Student: The target is a YpoC-like domain-containing protein from Bacillaceae: MSRFHTDLFQAWKKKSPEIGLLFREKKYQQAVSPMQSNLKQFKQALALLNGTDESVLDVNTLKHKPINVVERMLYIEENLSQYHAFIQLQALYEELEKLYAKVAILEAYQE

The starting nanobody, numbered sequentially along its chain, is: EVQLQASGGGFVQPGGSLRLSCAASGSDLSTYVVGWFRQAPGKEREFVSAIGSASVGDSYYADSVKGRFTISRDNSKNTVYLQMNSLRAEDTATYYCAPLTVGLSGREYRYWGQGTQVTVSS

Predicted complex (target, then binder):
Amino acid sequence: MSRFHTDLFQAWKKKSPEIGLLFREKKYQQAVSPMQSNLKQFKQALALLNGTDESVLDVNTLKHKPINVVERMLYIEENLSQYHAFIQLQALYEELEKLYAKVAILEAYQE
Amino acid sequence: EVQLQASGGGFVQPGGSLRLSCAASGSDLSTYVVGWFRQAPGKEREFVSAIGSASVGDSYYADSVKGRFTISRDNSKNTVYLQMNSLRAEDTATYYCAPLTVGLSGREYRYWGQGTQVTVSS
Repeated sequence: MSRFHTDLFQAWKKKSPEIGLLFREKKYQQAVSPMQSNLKQFKQALALLNGTDESVLDVNTLKHKPINVVERMLYIEENLSQYHAFIQLQALYEELEKLYAKVAILEAYQE
Repeated sequence: EVQLQASGGGFVQPGGSLRLSCAASGSDLSTYVVGWFRQAPGKEREFVSAIGSASVGDSYYADSVKGRFTISRDNSKNTVYLQMNSLRAEDTATYYCAPLTVGLSGREYRYWGQGTQVTVSS
């Protein structure tokens, strides 16, 4: 579990350019599947950041989360083939990675 | 679990400078949050500085070293550096680097290695 946070961000960094290319080439329907799976991966990472599991995730109660994350995830879920949803997903991953670093450092202060 | 090795310590006069290195064999360090810690004899290990993954890049410092120490990453050398300027006697310690993770499992399994000694003395 402890190394899994890095693997999730690494996987996103590898997949994001591929999704971006699909949108640039106007292959909107082909983007749906990788958009959906990477949103699911984002939810996994969000749960791990807060010491919980995706299967029982209650986003409104999380201590560490991007601003307006509920509305932003819902927008992406309902617009998987839209370029603006891809931009939003990129923003969420960037914000979450910053939160991971902040939380990891805060925990290290308490050691 | 990735294991990191700190190096570059030595003896230096007050006001001097040193650059420490943190390297991993075989693992891509660019995806890790890397932290520096130090421990002086008879004291608890304390946080010094940290740098986010290469894609994030944010840097963090303990108040005691802010303005004097700079953490950086060189991905071409798979290495994180701690540039220590304006060194003081109270900076004397064994310095360690480690990957930072979130959660009890990460903290419970962190490998510290042997560290590198920094001695600041007249």

Tutor: Every structure and binding outcome here is a prediction, with no measurement behind it.

Student: Is T101S, in the binder's CDR3, an upgrade?

Tutor: No, the prediction makes it more of a sidegrade. Threonine rests against the target's S2, and so does serine. The methyl group that the swap removes seems to add little here, and the starting sequence remains the working design.

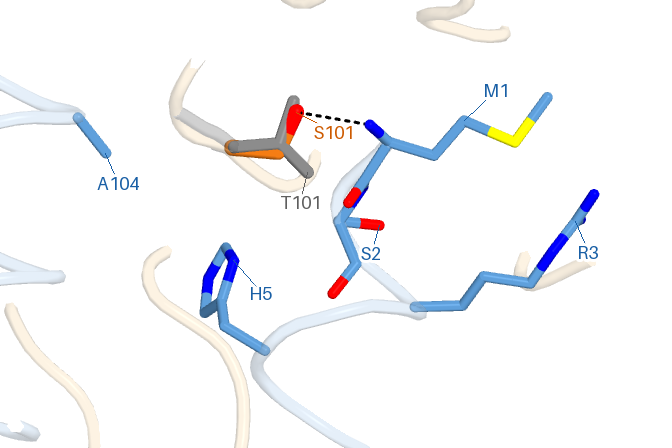
T101S near the target's S2, R3 and H5, with the old side chain gray, the new one orange and target residues blue. Each close-up shows one of several predicted models, with close polar atoms joined by dashes; the description keeps to bonds found in a majority of the models.

Student: What's the verdict on P99D with V102M, both in CDR3?

Tutor: Unfavourable, with weaker predicted binding. The binder's V102 nestles among the target's L49, Y100, V103 and A104, while P99 has no lasting contact. The variant has no reliable pose. Methionine may be too long for that hydrophobic patch, or losing proline may loosen the loop. Neither swap is kept.

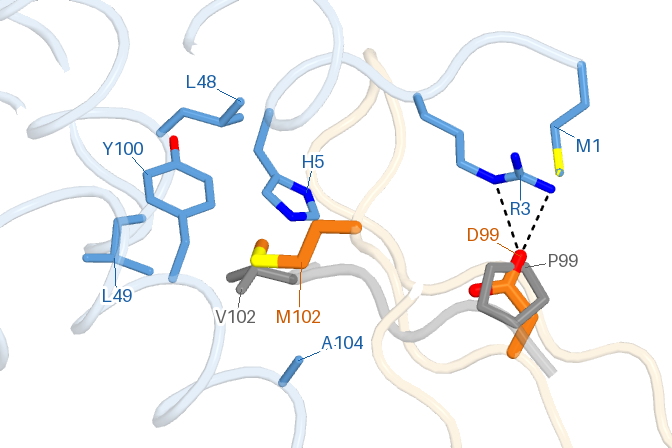
V102M and P99D, with target residues including L49, Y100 and A104.

Student: What's the net effect of T31I in CDR1?

Tutor: A net gain in predicted binding. Threonine lies against the target's Q10, and isoleucine reaches both Q10 and T6. It keeps the branched shape but trades the hydroxyl for more hydrocarbon, which probably covers this helix surface better. T31I joins the working design.

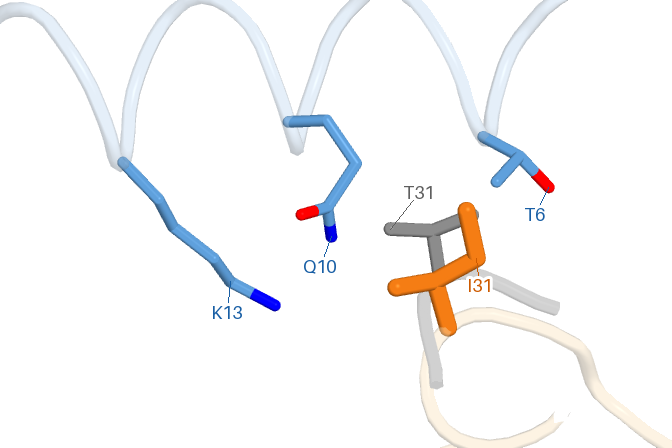
T31I beside the target's T6, Q10 and K13.

Student: Is V102F with R110Y, both in CDR3, an upgrade?

Tutor: No, a large predicted downgrade. Valine fits the patch around the target's L49 and Y100, and the binder's R110 forms a salt bridge with the target's E111. Phenylalanine could crowd the patch, and tyrosine cannot supply the positive charge. With no dependable pose for the variant, I can't divide the blame.

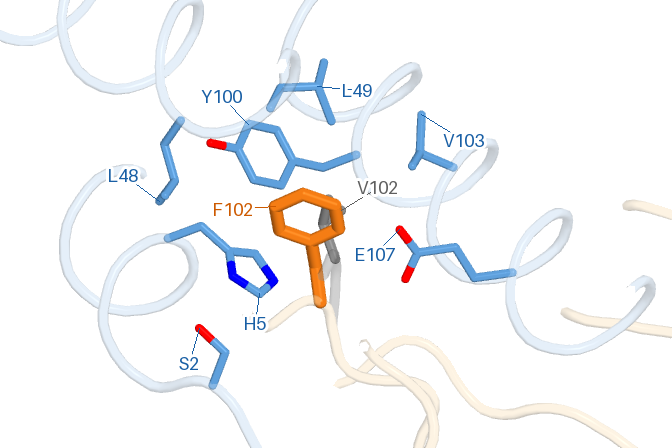
V102F with the target's L49, Y100, V103 and E107.

Student: What's the verdict on I31L in CDR1 plus A50V in CDR2?

Tutor: Very unfavourable, with much weaker predicted binding. In the working design, I31 covers the target's T6 and Q10, and A50 sits against its I105. The variant finds no convincing placement. Both swaps stay hydrophobic, so I suspect shape: leucine branches at a different carbon, and valine needs more room than alanine. Either could be responsible.

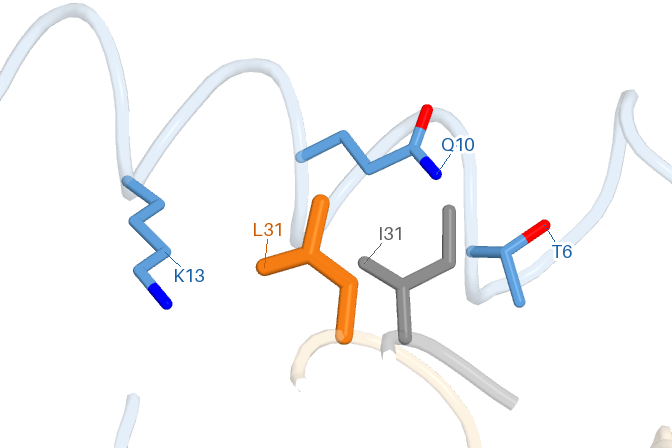
I31L near the target's T6, Q10 and K13.

Student: What does A50E alone do to binding?

Tutor: It brings a large net loss in the prediction. Alanine's contact with the target's I105 gives way to an uncertain pose. Glutamate would put a longer, charged side chain against a hydrophobic surface, likely costing both space and hydration. This time the loss belongs to position 50.

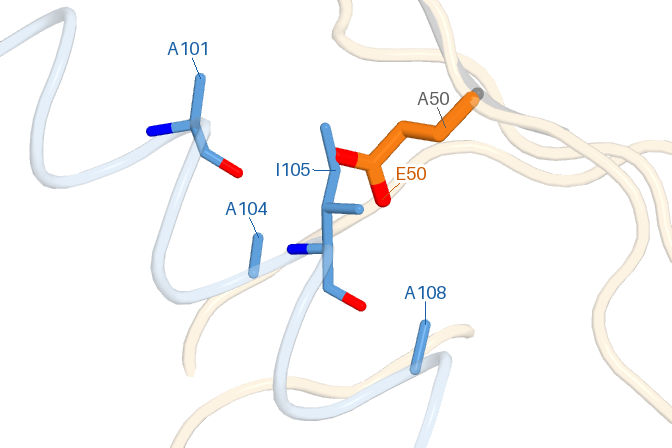
A50E laid onto the earlier design's pose, with the target's A101, A104, I105 and A108.

Student: Is R107P in CDR3 an upgrade?

Tutor: No, it's predicted to be a steep downgrade. The binder's arginine makes salt bridges with the target's E107 and E111 and also leans on E111. The proline variant cannot be placed reliably. Proline removes the charge, but it also restricts the backbone and lacks an amide hydrogen, so it may distort the loop too.

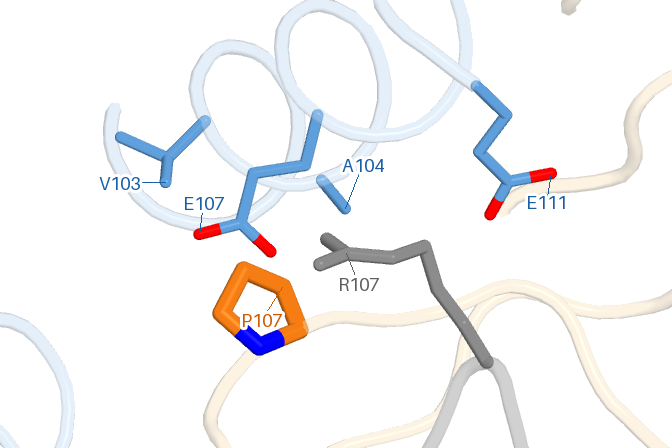
R107P laid onto the earlier design's pose, near the target's E107 and E111.

Student: What's the verdict on Y32E in CDR1 with S105T in CDR3?

Tutor: Neutral, with predicted binding about unchanged. Tyrosine rests on the target's T6, whereas glutamate forms a salt bridge with its R3. Neither serine nor threonine at binder position 105 holds a contact. Meanwhile, the binder's R107 loses its salt bridge to the target's E111, so gains and losses may cancel. The working design stays as it is.

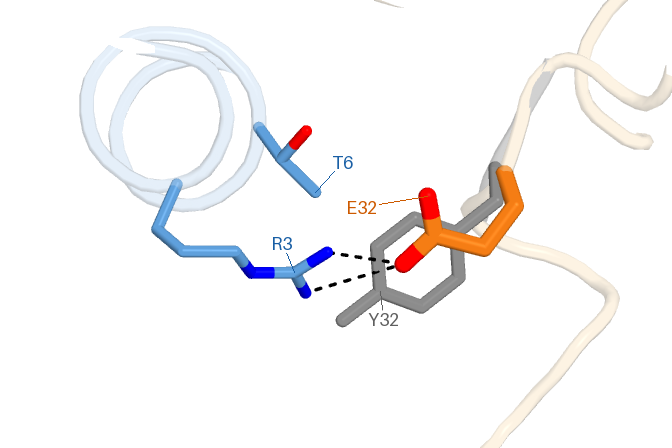
Y32E with the target's R3 and T6.

Student: And the net effect of S105Y?

Tutor: Essentially none is predicted. Serine has no persistent contact, and the much larger tyrosine only grazes the target's S2. This CDR3 position seems to have room to spare but little to grip, and the swap is left out.

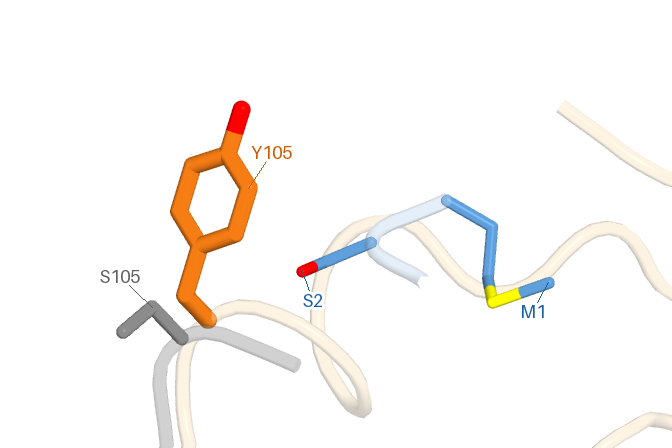
S105Y near the target's M1 and S2.

Student: Is G52A in CDR2 an upgrade?

Tutor: Yes, a predicted upgrade. Glycine makes no regular contact, and alanine just brushes the target's A101. So light a touch hardly explains the gain. Alanine also limits backbone freedom, so it might steady the loop carrying the binder's S53, S55 and V56. The working design now has T31I and G52A.

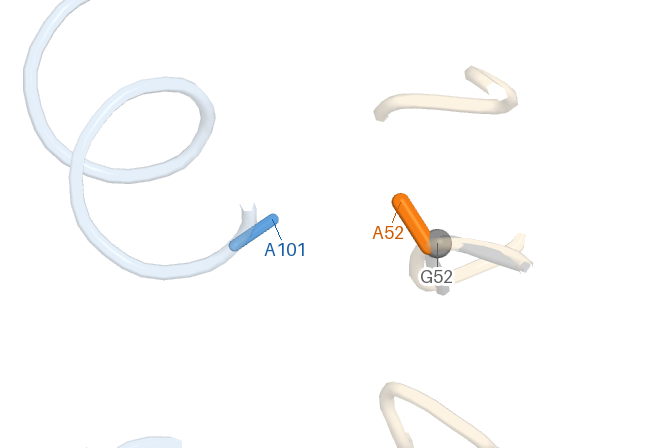
G52A beside the target's A101.

Student: What's the verdict on S55W in CDR2 with R107N in CDR3?

Tutor: Unfavourable, as predicted binding weakens. Serine hydrogen-bonds to the target's K13 and E97, while tryptophan merely lies against K13. Arginine, which by now just rests on the target's E111, becomes an asparagine with no stable contact. The binder's F47 also loses touch with the target's A108. The missing hydrogen bonds are a plausible cause, but the two swaps can't be separated.

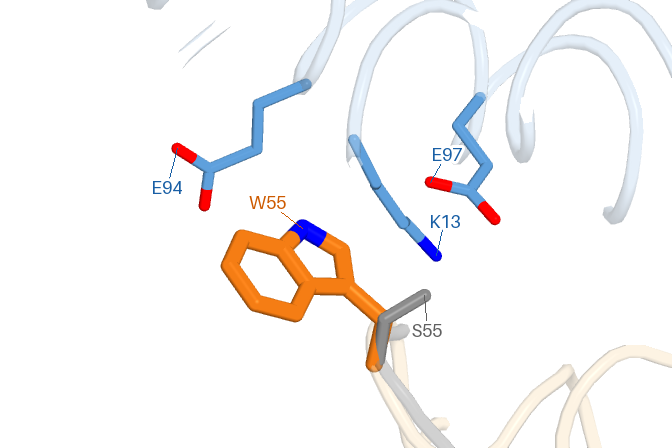
S55W with the target's K13, E94 and E97.

Student: What's the net effect of V56K, also in CDR2?

Tutor: A net loss in modelled binding. Valine sits against the target's E97 and K98. You might expect lysine to pair with E97, but it settles on nothing, perhaps because K98 repels it. The binder's S55 also loses its hydrogen bonds to the target's K13 and E97, and its A62 leaves the target's Y109. A compact nonpolar side chain seems to help seat this region.

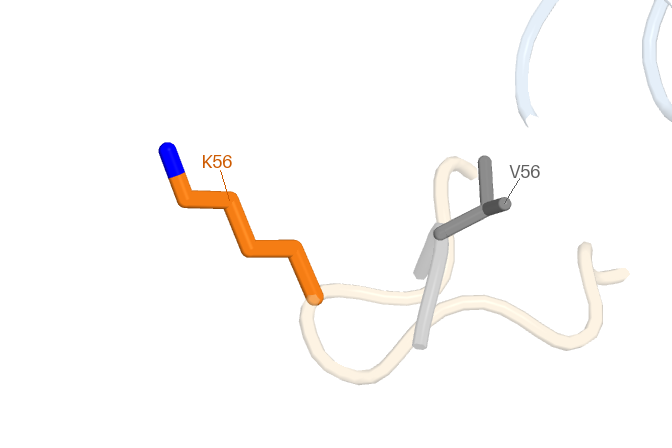
V56K with the old binder laid onto the new pose, where no target residue is close enough to be drawn.

Student: Is A50M in CDR2 with Y109W in CDR3 an upgrade?

Tutor: No, a major downgrade in the prediction, with no trustworthy pose. The binder's A50 touches the target's I105, while the binder's Y109 has no lasting contact. Methionine is nonpolar but long, so crowding at position 50 would fit the valine and glutamate variants as well. An effect of tryptophan on the loop remains possible.

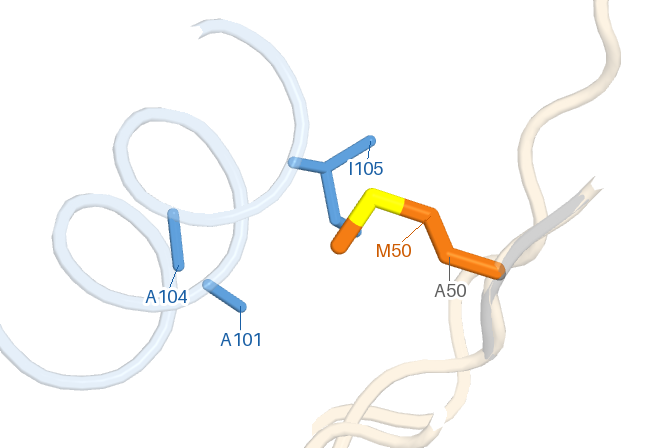
A50M laid onto the earlier design's pose, with the target's A101, A104 and I105.

Student: What's the verdict on T101S together with G106S in CDR3?

Tutor: Favourable: predicted binding improves. In the working design, T101 now lies against the target's H5, and serine turns that contact into a hydrogen bond. Glycine at 106 holds no contact, while serine there hydrogen-bonds through its backbone to the target's E111. T101S alone was neutral, which hints at G106S or the combination, but that was before T31I and G52A. Both swaps are carried forward.

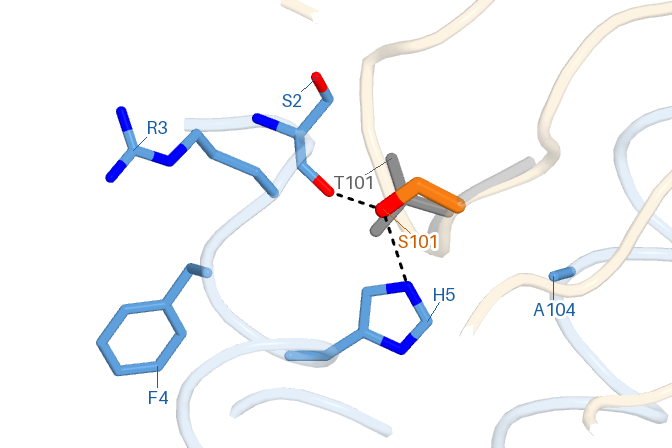
T101S with target residues including S2, R3 and H5.

Student: What's the net effect of S53G in CDR2 with S106L in CDR3?

Tutor: No clear net effect is predicted. Glycine gives up serine's hydrogen bond to the target's E97. Leucine keeps the backbone bond to the target's E111 and adds packing against A108 and E111.

Other CDR3 contacts rearrange. The binder's S101 switches its hydrogen bond from the target's H5 to the backbone of R3, V102 bonds to H5 through its own backbone, and L104 settles against R3. The binder's R110 loses its salt bridge with E111. These changes appear to balance, and neither swap is kept.

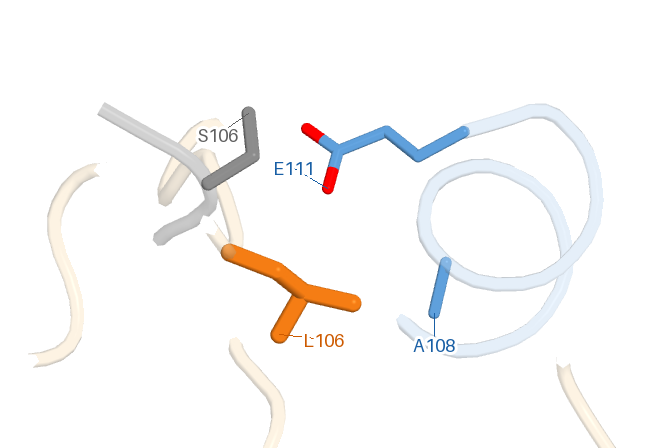
S106L beside the target's A108 and E111.

Student: Is A50V in CDR2 combined with V102M in CDR3 an upgrade?

Tutor: No, it's computed to be a large downgrade. Alanine meets the target's I105, and valine meets its L49, Y100, V103 and A104. With both enlarged, no credible pose emerges. Each swap has appeared in another unfavourable pair, which suggests tight spaces, though neither is tested alone.

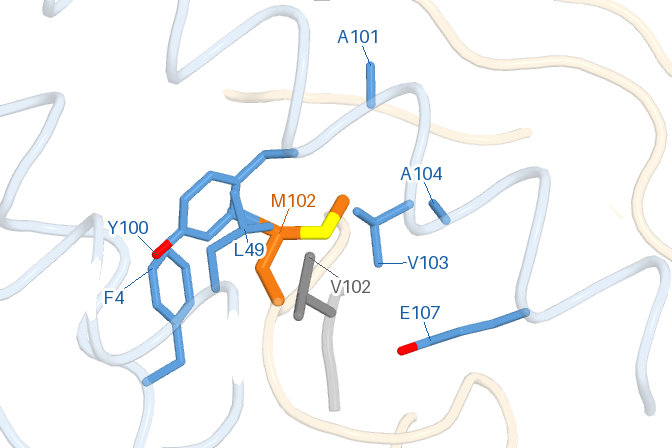
V102M among the target's L49, Y100, V103 and A104.

Student: Which design comes out best overall?

Tutor: The one carrying T31I, G52A, T101S and G106S. It is predicted to bind far better than the start, with moderate confidence in its interface.

Its sequence is: EVQLQASGGGFVQPGGSLRLSCAASGSDLSIYVVGWFRQAPGKEREFVSAIASASVGDSYYADSVKGRFTISRDNSKNTVYLQMNSLRAEDTATYYCAPLSVGLSSREYRYWGQGTQVTVSS

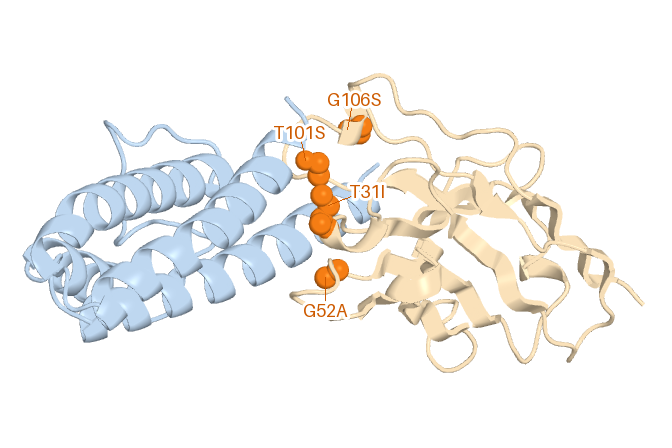
The final complex, with the target pale blue, the binder pale orange and side chains that differ from the start as orange spheres.

Student: So what does this target want from a binder?

Tutor: The predictions favour a close hydrophobic fit along the target's helix around A101, A104, I105, A108 and Y109. The binder covers it with V33, A50, L100 and V102, plus framework residues F37, F47, Y60 and A62. Of these, only 50 and 102 are varied. Alanine and valine fare best there, although the swaps at 102 always come paired with another. The predictions also favour isoleucine at 31 against the target's T6 and Q10, alanine at 52, and valine at 56 against its E97 and K98.

Around that core, they favour well-placed polar groups. The binder's S53 and S55 bond to the target's E97, S55 also to K13, and S101 to H5. The backbones of its G103 and S106 engage the target's E107 and E111 respectively, and its R110 pairs with E111. Binder positions 32 and 105 look more forgiving.

They argue against charge or extra bulk at binder position 50, lysine at 56 and proline at 107, and more tentatively against larger side chains at 55 and 102.